# Shaping a nanobody against a ribonuclease P protein

The target is the protein component of ribonuclease P from Actinomycetes, part of the enzyme that trims precursor transfer RNAs.

Target sequence: MLSSPHRLRSGGDIRATTRRGRRAGSRTVLAHARLGVRGPAEPTRVAFVVGRQVGNAVTRNQVKRRLRAQMRPRLTSVPGGSDLVLRALPAAATASSPTLSSDLDRVLGRLAPAPERSGR

Starting nanobody sequence: AVQLQASGGGFVQPGGSLRLSCAASGFSISYYPMGWFRQAPGKEREFVSAIKWSSDNTYYADSVKGRFTISRDNSKNTVYLQMNSLRAEDTATYYCARPRIGSPYSIRDEKGYDVWGQGTQVTVSS

This is the structural model for those sequences.
Amino acid sequence: MLSSPHRLRSGGDIRATTRRGRRAGSRTVLAHARLGVRGPAEPTRVAFVVGRQVGNAVTRNQVKRRLRAQMRPRLTSVPGGSDLVLRALPAAATASSPTLSSDLDRVLGRLAPAPERSGR
Amino acid sequence: AVQLQASGGGFVQPGGSLRLSCAASGFSISYYPMGWFRQAPGKEREFVSAIKWSSDNTYYADSVKGRFTISRDNSKNTVYLQMNSLRAEDTATYYCARPRIGSPYSIRDEKGYDVWGQGTQVTVSS
Repeated sequence: MLSSPHRLRSGGDIRATTRRGRRAGSRTVLAHARLGVRGPAEPTRVAFVVGRQVGNAVTRNQVKRRLRAQMRPRLTSVPGGSDLVLRALPAAATASSPTLSSDLDRVLGRLAPAPERSGR
Repeated sequence: AVQLQASGGGFVQPGGSLRLSCAASGFSISYYPMGWFRQAPGKEREFVSAIKWSSDNTYYADSVKGRFTISRDNSKNTVYLQMNSLRAEDTATYYCARPRIGSPYSIRDEKGYDVWGQGTQVTVSS
């Protein structure tokens, strides 16, 4: 379970992250991120979103718990002061742990902005 | 293209010093921790040092603690490794590397690194 400073709770910050953040998807998870928006000394915050399309309440709680467990060792490798929203897709309900881990690797790895080109 | 270019290696006597540079292109180092690894001939590649997003968040192999200092300059998109009190055992090719954002691996574990420089040779001999 993520400790309190690492929980993204504000509805406004969640909406800002989903609307204005960089987005990357996979078969089991969709990520939105605003990297480093609160400064490097601030903790990275994560919201886990598991909607009714994933399953019943038991299934949704299990998926959310699995995503938290997968994300916990990754927090120190995300720039400090970042806001993340991780949304489970329906396939997450039956995904193996290696599949979920590989999908997280994929989506998190695509969140950094491309470098600016000269002559924009 | 995403690239890392390590430089600053050379020949030095035991007790001497060198400063290695790792210039990044194709990405901003401001979003990534950065690491140094080394490999001597016939040996496995080993962790040397890493730095996260601040100068207070640094990591060193036990064999180099107190002798090597890692630093970063985001404005130059470059990471440095200051190597003091060099020993023959420090002779190796030195590589800089970039880990994935959100990697579950320890910063000391090369498995978490997805971009590698060509390396620069450091030779410490009498």

The site combines helices and loops, including the target's stretch from Pro73 to Gly80, a second region between Asp105 and Pro115, and nearby Leu35. The nanobody meets it with its three binding loops, CDR1, CDR2 and CDR3.

All structures and outcomes here are computed predictions, so real binding may differ. Each variant is built on the best design so far and compared with it.

## CDR3 and CDR1 at the target surface

The first variant, p.Pro104Gly in CDR3, makes the modelled interaction much weaker. The binder's proline rests against target Arg74, whereas the glycine version cannot be placed reliably. Glycine removes the ring and frees the backbone, so the loop may lose both packing and shape.

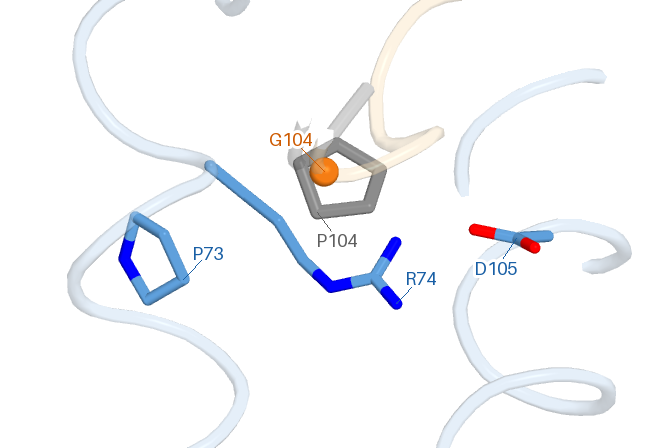
The replacement p.Pro104Gly is overlaid on the earlier pose, with the old side chain gray, the new residue orange, and target Pro73, Arg74 and Asp105 blue. The close-ups each come from a single predicted structure, whose polar contacts are dashed; the discussion ignores those that don't recur across predictions.

In CDR1, p.Tyr31Leu weakens the modelled interaction. Tyrosine lies against target Leu35 and Pro113; leucine keeps Pro113 but trades Leu35 for Pro79. The broad aromatic ring seems to cover this nonpolar patch better than a smaller, branched side chain.

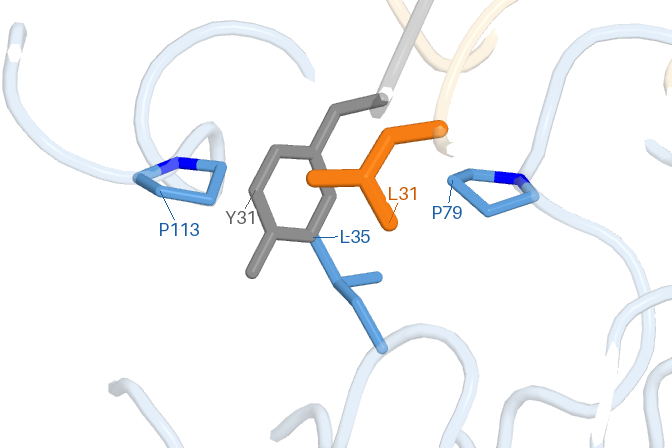
The replacement p.Tyr31Leu is shown with target Leu35, Pro79 and Pro113.

With p.Gly102Ala in CDR3, the modelled interaction gets far weaker. The glycine's backbone forms hydrogen bonds with target Arg74 and the backbone of Ser77, but adding just a methyl group leaves the pose uncertain. This close approach probably needs glycine's small size or its unusual backbone angles.

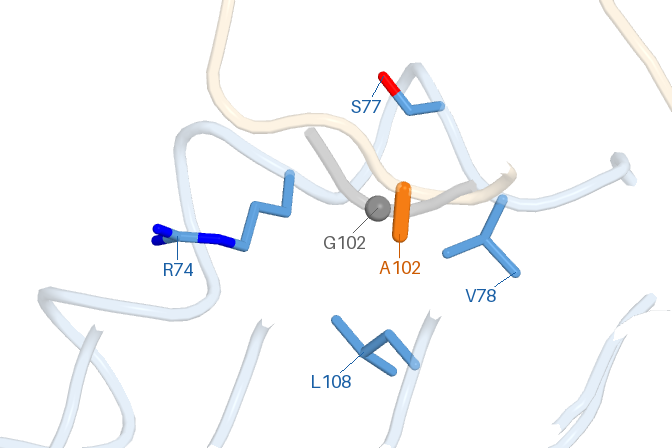
Target Arg74, Ser77, Val78 and Leu108 appear around p.Gly102Ala.

Next door, p.Ile101Val also gives a much weaker modelled interaction. Isoleucine nestles against target Val78 and Ala112, while valine yields no dependable arrangement. Being one carbon shorter, it may not reach far enough into this hydrophobic patch.

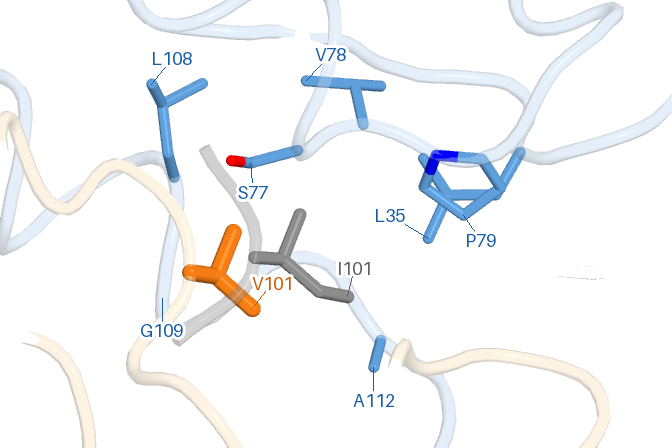
An overlay on the earlier pose shows p.Ile101Val near target Val78, Pro79, Leu108 and Ala112.

The modelled interaction weakens sharply with p.Pro104Asn. Proline's packing against target Arg74 gives way to an unresolved binding mode. Asparagine, unlike glycine, has a side chain, but it is polar and probably cannot restrain CDR3 as the ring does.

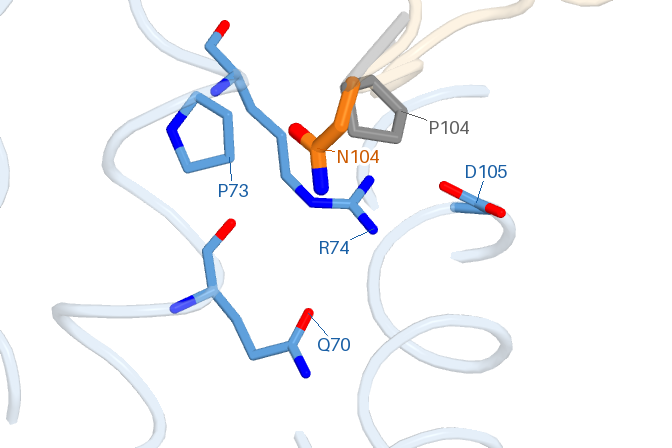
Laid onto the earlier pose, p.Pro104Asn appears with target Gln70, Pro73, Arg74 and Asp105.

Enlarging a CDR1 ring through p.Phe27Trp makes the modelled interaction weaker. Phenylalanine only grazes target Pro115, and tryptophan holds no lasting contact. So small a loss explains little, though the larger ring might disturb the loop's own packing.

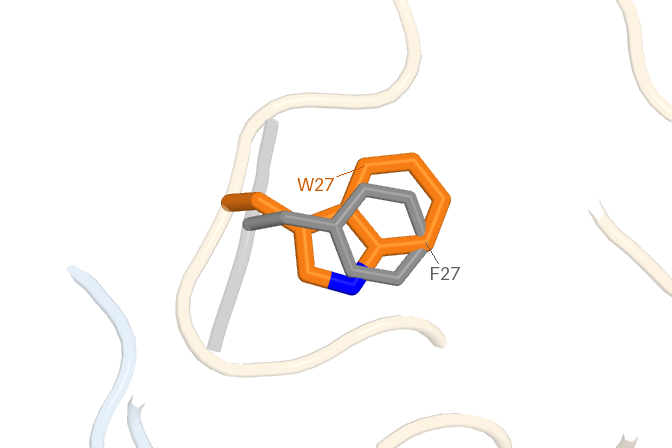
The replacement p.Phe27Trp is shown with the old binder laid onto the new pose and no target residue close enough to draw.

Back in CDR3, p.Ile101Leu makes the modelled interaction stronger. Where isoleucine meets target Val78 and Ala112, leucine reaches Pro79, Leu108, Leu111 and Ala112. The two residues are the same size, but leucine branches farther from the backbone, which may put its bulk closer to the target's helical leucines. Leu101 is carried forward.

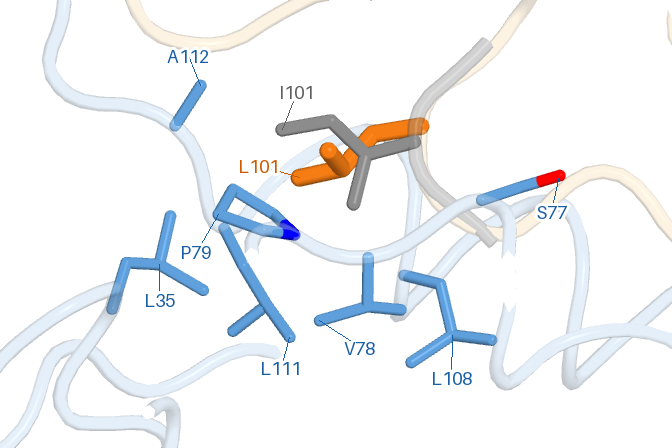
The replacement p.Ile101Leu sits among target Val78, Pro79, Leu108, Leu111 and Ala112.

On this new background, p.Gly102Ile leaves the modelled interaction far weaker. Glycine's backbone bonds to target Arg74 and Ser77, whereas the isoleucine variant finds no trustworthy fit. As with alanine, a side chain here probably crowds the interface or strains the loop.

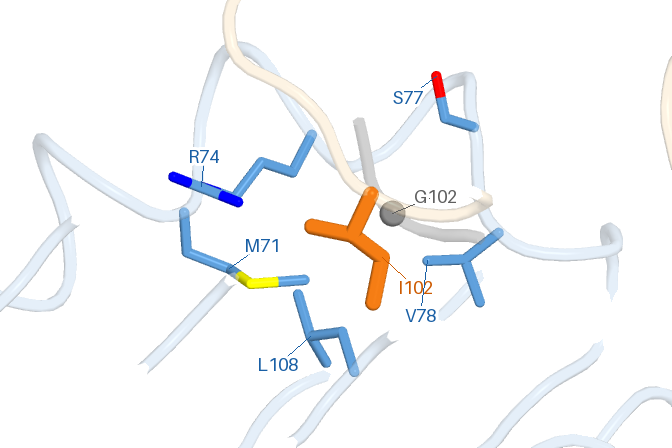
An overlay on the earlier pose places p.Gly102Ile beside target Met71, Arg74, Ser77, Val78 and Leu108.

## CDR2 and CDR3 around the target's Ser77 loop

The CDR2 replacement p.Ser55Asp leaves the modelled interaction about the same. Neither serine nor aspartate keeps in contact with the target, so the added negative charge apparently has little to act on. The best design so far retains Ser55.

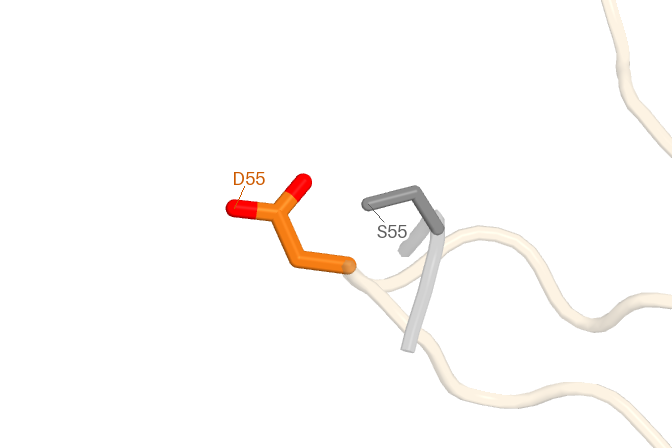
The replacement p.Ser55Asp is shown with no target residue near enough to draw.

The modelled interaction gets stronger with p.Pro99Leu, near the start of CDR3. Proline has no stable contact with the target, and leucine only brushes its Ser77. That touch hardly explains the gain; releasing proline's backbone constraint may help the following residues settle. Leu99 joins Leu101 in the best design so far.

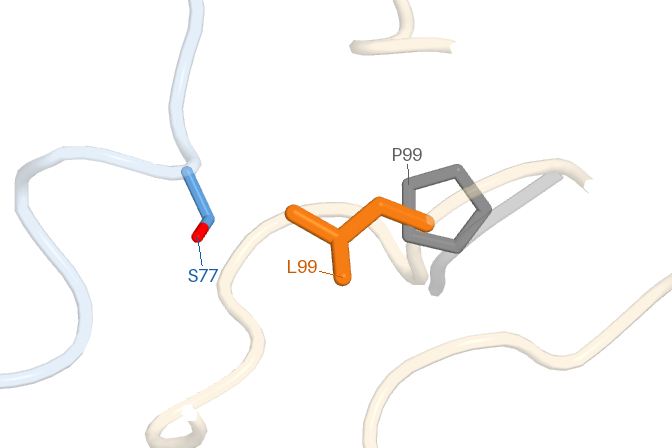
The replacement p.Pro99Leu appears beside target Ser77.

Changing CDR2 and CDR3 together, p.Lys52Tyr + p.Ser103Thr greatly weakens the modelled interaction. Beforehand, the binder's Lys52 hydrogen-bonds to the backbone of target Thr76, and the backbone of its Ser103 bonds to target Ser77. Afterwards, the docking is uncertain. Tyrosine lacks lysine's flexible, charged tip, and threonine adds a branch beside a bonded backbone, so either or both could be responsible.

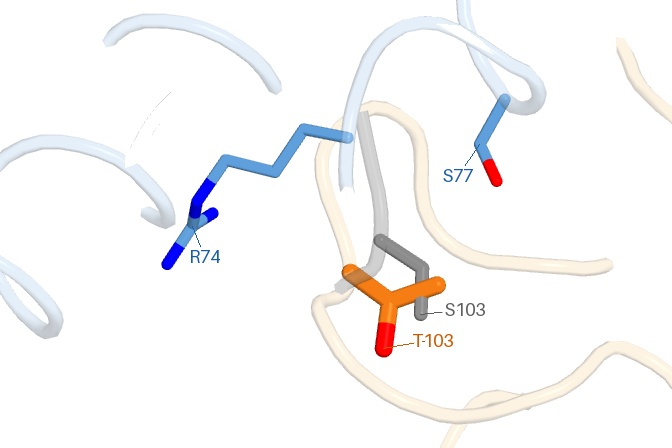
The p.Ser103Thr part of the variant is overlaid on the earlier pose with target Arg74 and Ser77.

A much weaker modelled interaction also follows p.Gly102Gln + p.Ser103Gly. The original CDR3 pair supplies backbone hydrogen bonds to target Arg74 and Ser77, and the new pair gives no reliable complex. A glycine one position along does not appear to substitute for Gly102, although the effects of the two replacements cannot be separated.

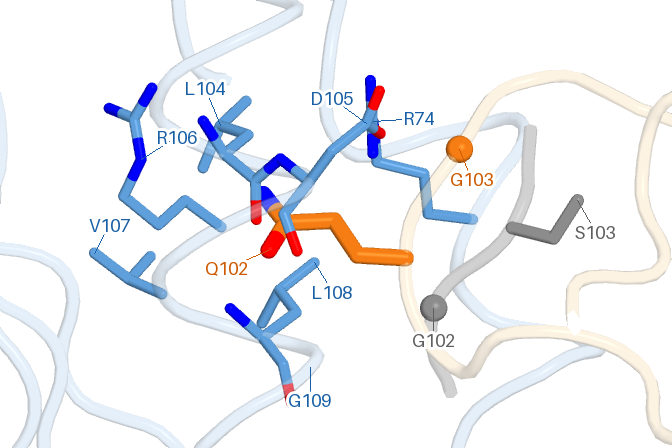
Laid onto the earlier pose, p.Gly102Gln + p.Ser103Gly appears near target Arg74, Asp105 and Leu108.

With p.Arg100Thr in CDR3, the modelled interaction becomes weaker. Arginine lightly touches target Ser77 and Asp105, while threonine retains only the touch on Ser77. The short, neutral side chain probably gives up an attraction to the negatively charged aspartate.

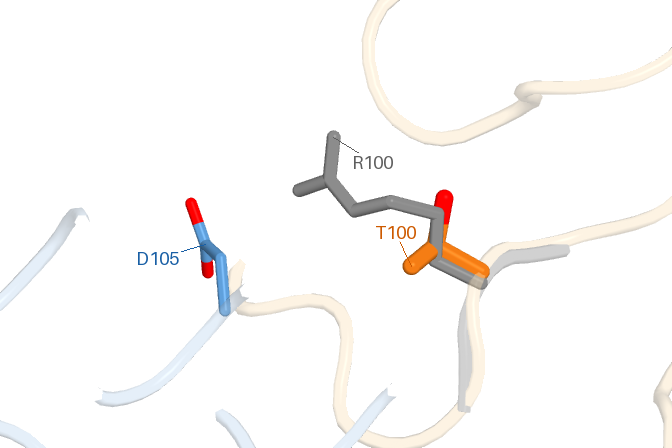
The replacement p.Arg100Thr is shown with target Asp105.

In CDR2, p.Trp53Phe + p.Ser54Arg strengthens the modelled interaction. Phenylalanine covers target Ser77, Val78 and Pro79, just as tryptophan does. Arginine skims target Pro40 and Ala41, where serine has no persistent contact.

Other contacts shift too. The binder's Pro33 now rests on target Ser77, its Lys52 bonds to target Thr76 without using that residue's backbone, and its Leu101 packs against target Leu111 in place of Leu108. The smaller ring or the longer arginine may let the interface resettle, but neither can be credited alone. Both replacements are carried forward.

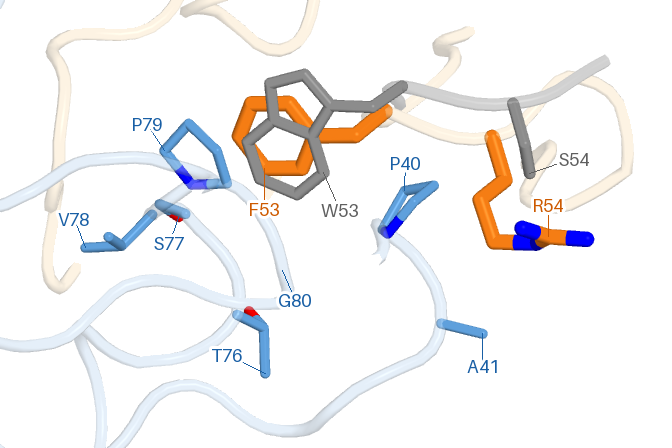
The pair p.Trp53Phe + p.Ser54Arg is shown with target Pro40, Ala41 and the stretch from Thr76 to Gly80.

## The CDR1 edge and the CDR3 centre

At the edge of the interface, p.Phe27Asp makes the modelled interaction much weaker. Phenylalanine makes only glancing contact with target Pro115, yet with aspartate the binder's placement becomes unreliable. That contact does not account for the change. Since tryptophan also does worse, phenylalanine may have the size and hydrophobicity to support CDR1 from within.

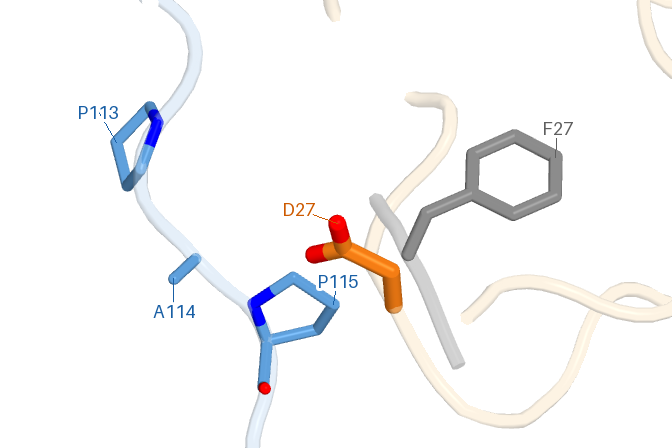
An overlay on the earlier pose shows p.Phe27Asp near target Pro113, Ala114 and Pro115.

The modelled interaction is far weaker after p.Pro104Trp. In the best design so far, this CDR3 proline lies against target Pro73 and Arg74; tryptophan produces no convincing pose. Tiny, polar and large aromatic substitutes all fare badly, suggesting that proline's compact, rigid shape is what matters.

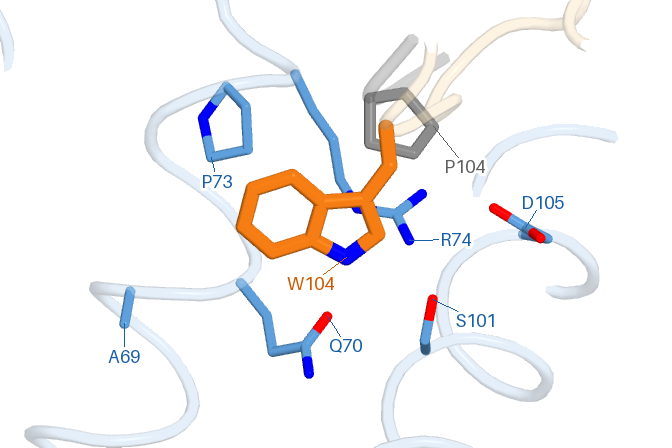
Laid onto the earlier pose, p.Pro104Trp appears near target Gln70, Pro73, Arg74 and Asp105.

Adding a charge to CDR3 with p.Leu101Arg weakens the modelled interaction severely. Leucine fits against target Pro79, Leu111 and Ala112, whereas arginine leaves the complex poorly defined. These nonpolar neighbours probably cannot compensate for drawing a long, charged side chain out of water.

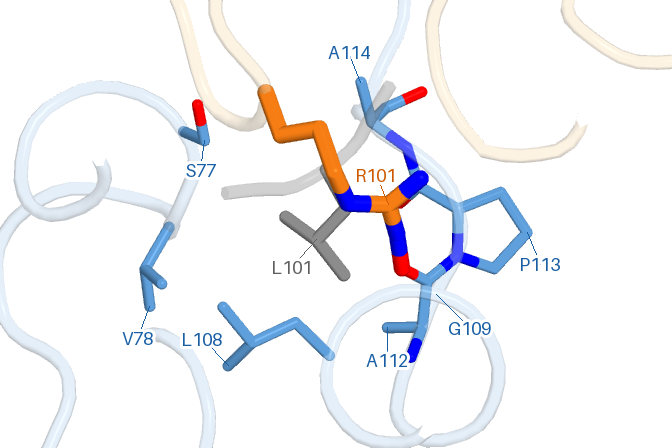
The replacement p.Leu101Arg is shown with target Val78, Leu108, Gly109 and Ala112.

Spanning CDR1 and CDR3, p.Ser30Ala + p.Gly102Leu gives a much weaker modelled interaction. The binder's Ser30 just reaches target Pro79, and its Gly102 hydrogen-bonds to target Arg74 and Ser77; the variant has no clear binding geometry. Earlier results make the loss of glycine the likelier cause, but the alanine is not tested alone.

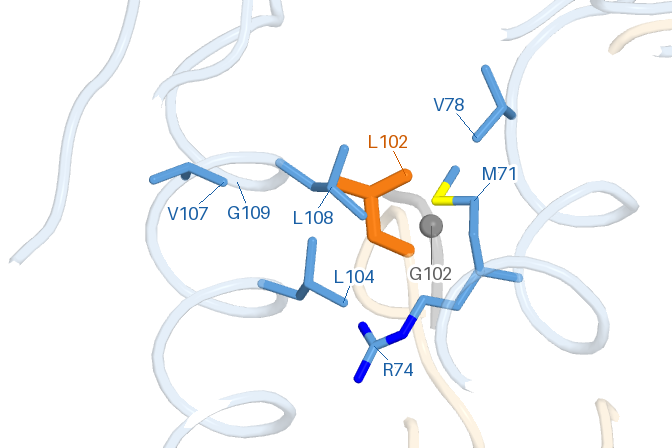
The p.Gly102Leu part of the variant is overlaid on the earlier pose near target Met71, Arg74, Val78 and Leu108.

## The whole interface

The best design overall carries p.Trp53Phe + p.Ser54Arg + p.Pro99Leu + p.Ile101Leu. Its modelled interaction is much stronger than that of the starting nanobody, and its interface is predicted with confidence.

Final nanobody sequence: AVQLQASGGGFVQPGGSLRLSCAASGFSISYYPMGWFRQAPGKEREFVSAIKFRSDNTYYADSVKGRFTISRDNSKNTVYLQMNSLRAEDTATYYCARLRLGSPYSIRDEKGYDVWGQGTQVTVSS

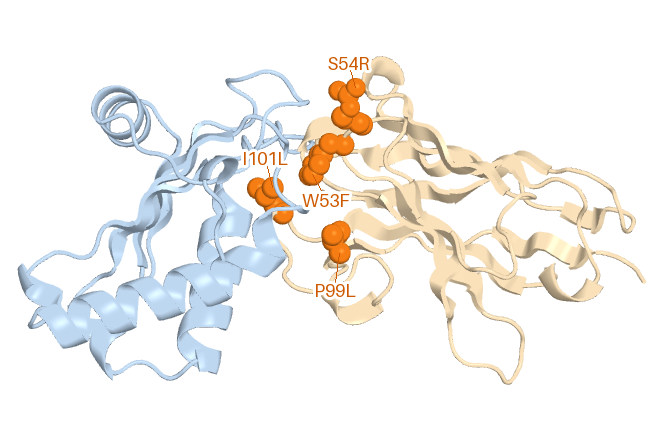
The final complex shows the target in pale blue and the binder in pale orange, with side chains that differ from the start as orange spheres.

The predictions favor a CDR3 that combines hydrophobic packing with close backbone contact. Binder position 101 does best with leucine against target Pro79, Leu111 and Ala112. The binder's Gly102 and Ser103 supply backbone hydrogen bonds to the target's Arg74 and Ser77 region, while its Pro104 rests on target Pro73 and Arg74. A long, positive side chain suits position 100, where arginine forms a salt bridge with target Asp105 in the final model, and leucine is preferred to proline at 99.

Around that centre, the predictions favor aromatic rings on the binder: Tyr31 against target Leu35, Ala112 and Pro113, and Phe53 across target Ser77 to Pro79, with Arg54 as its accompanying replacement. The binder's Lys52 adds a hydrogen bond to target Thr76, and its Tyr32 and Pro33 add packing, although no alternatives to those two are tested.

The changes to avoid, according to the predictions, are adding a side chain at binder position 102, removing the proline at 104, and putting a shorter or charged residue at 101. The binder's Phe27 is also best kept, despite how little of the target it touches.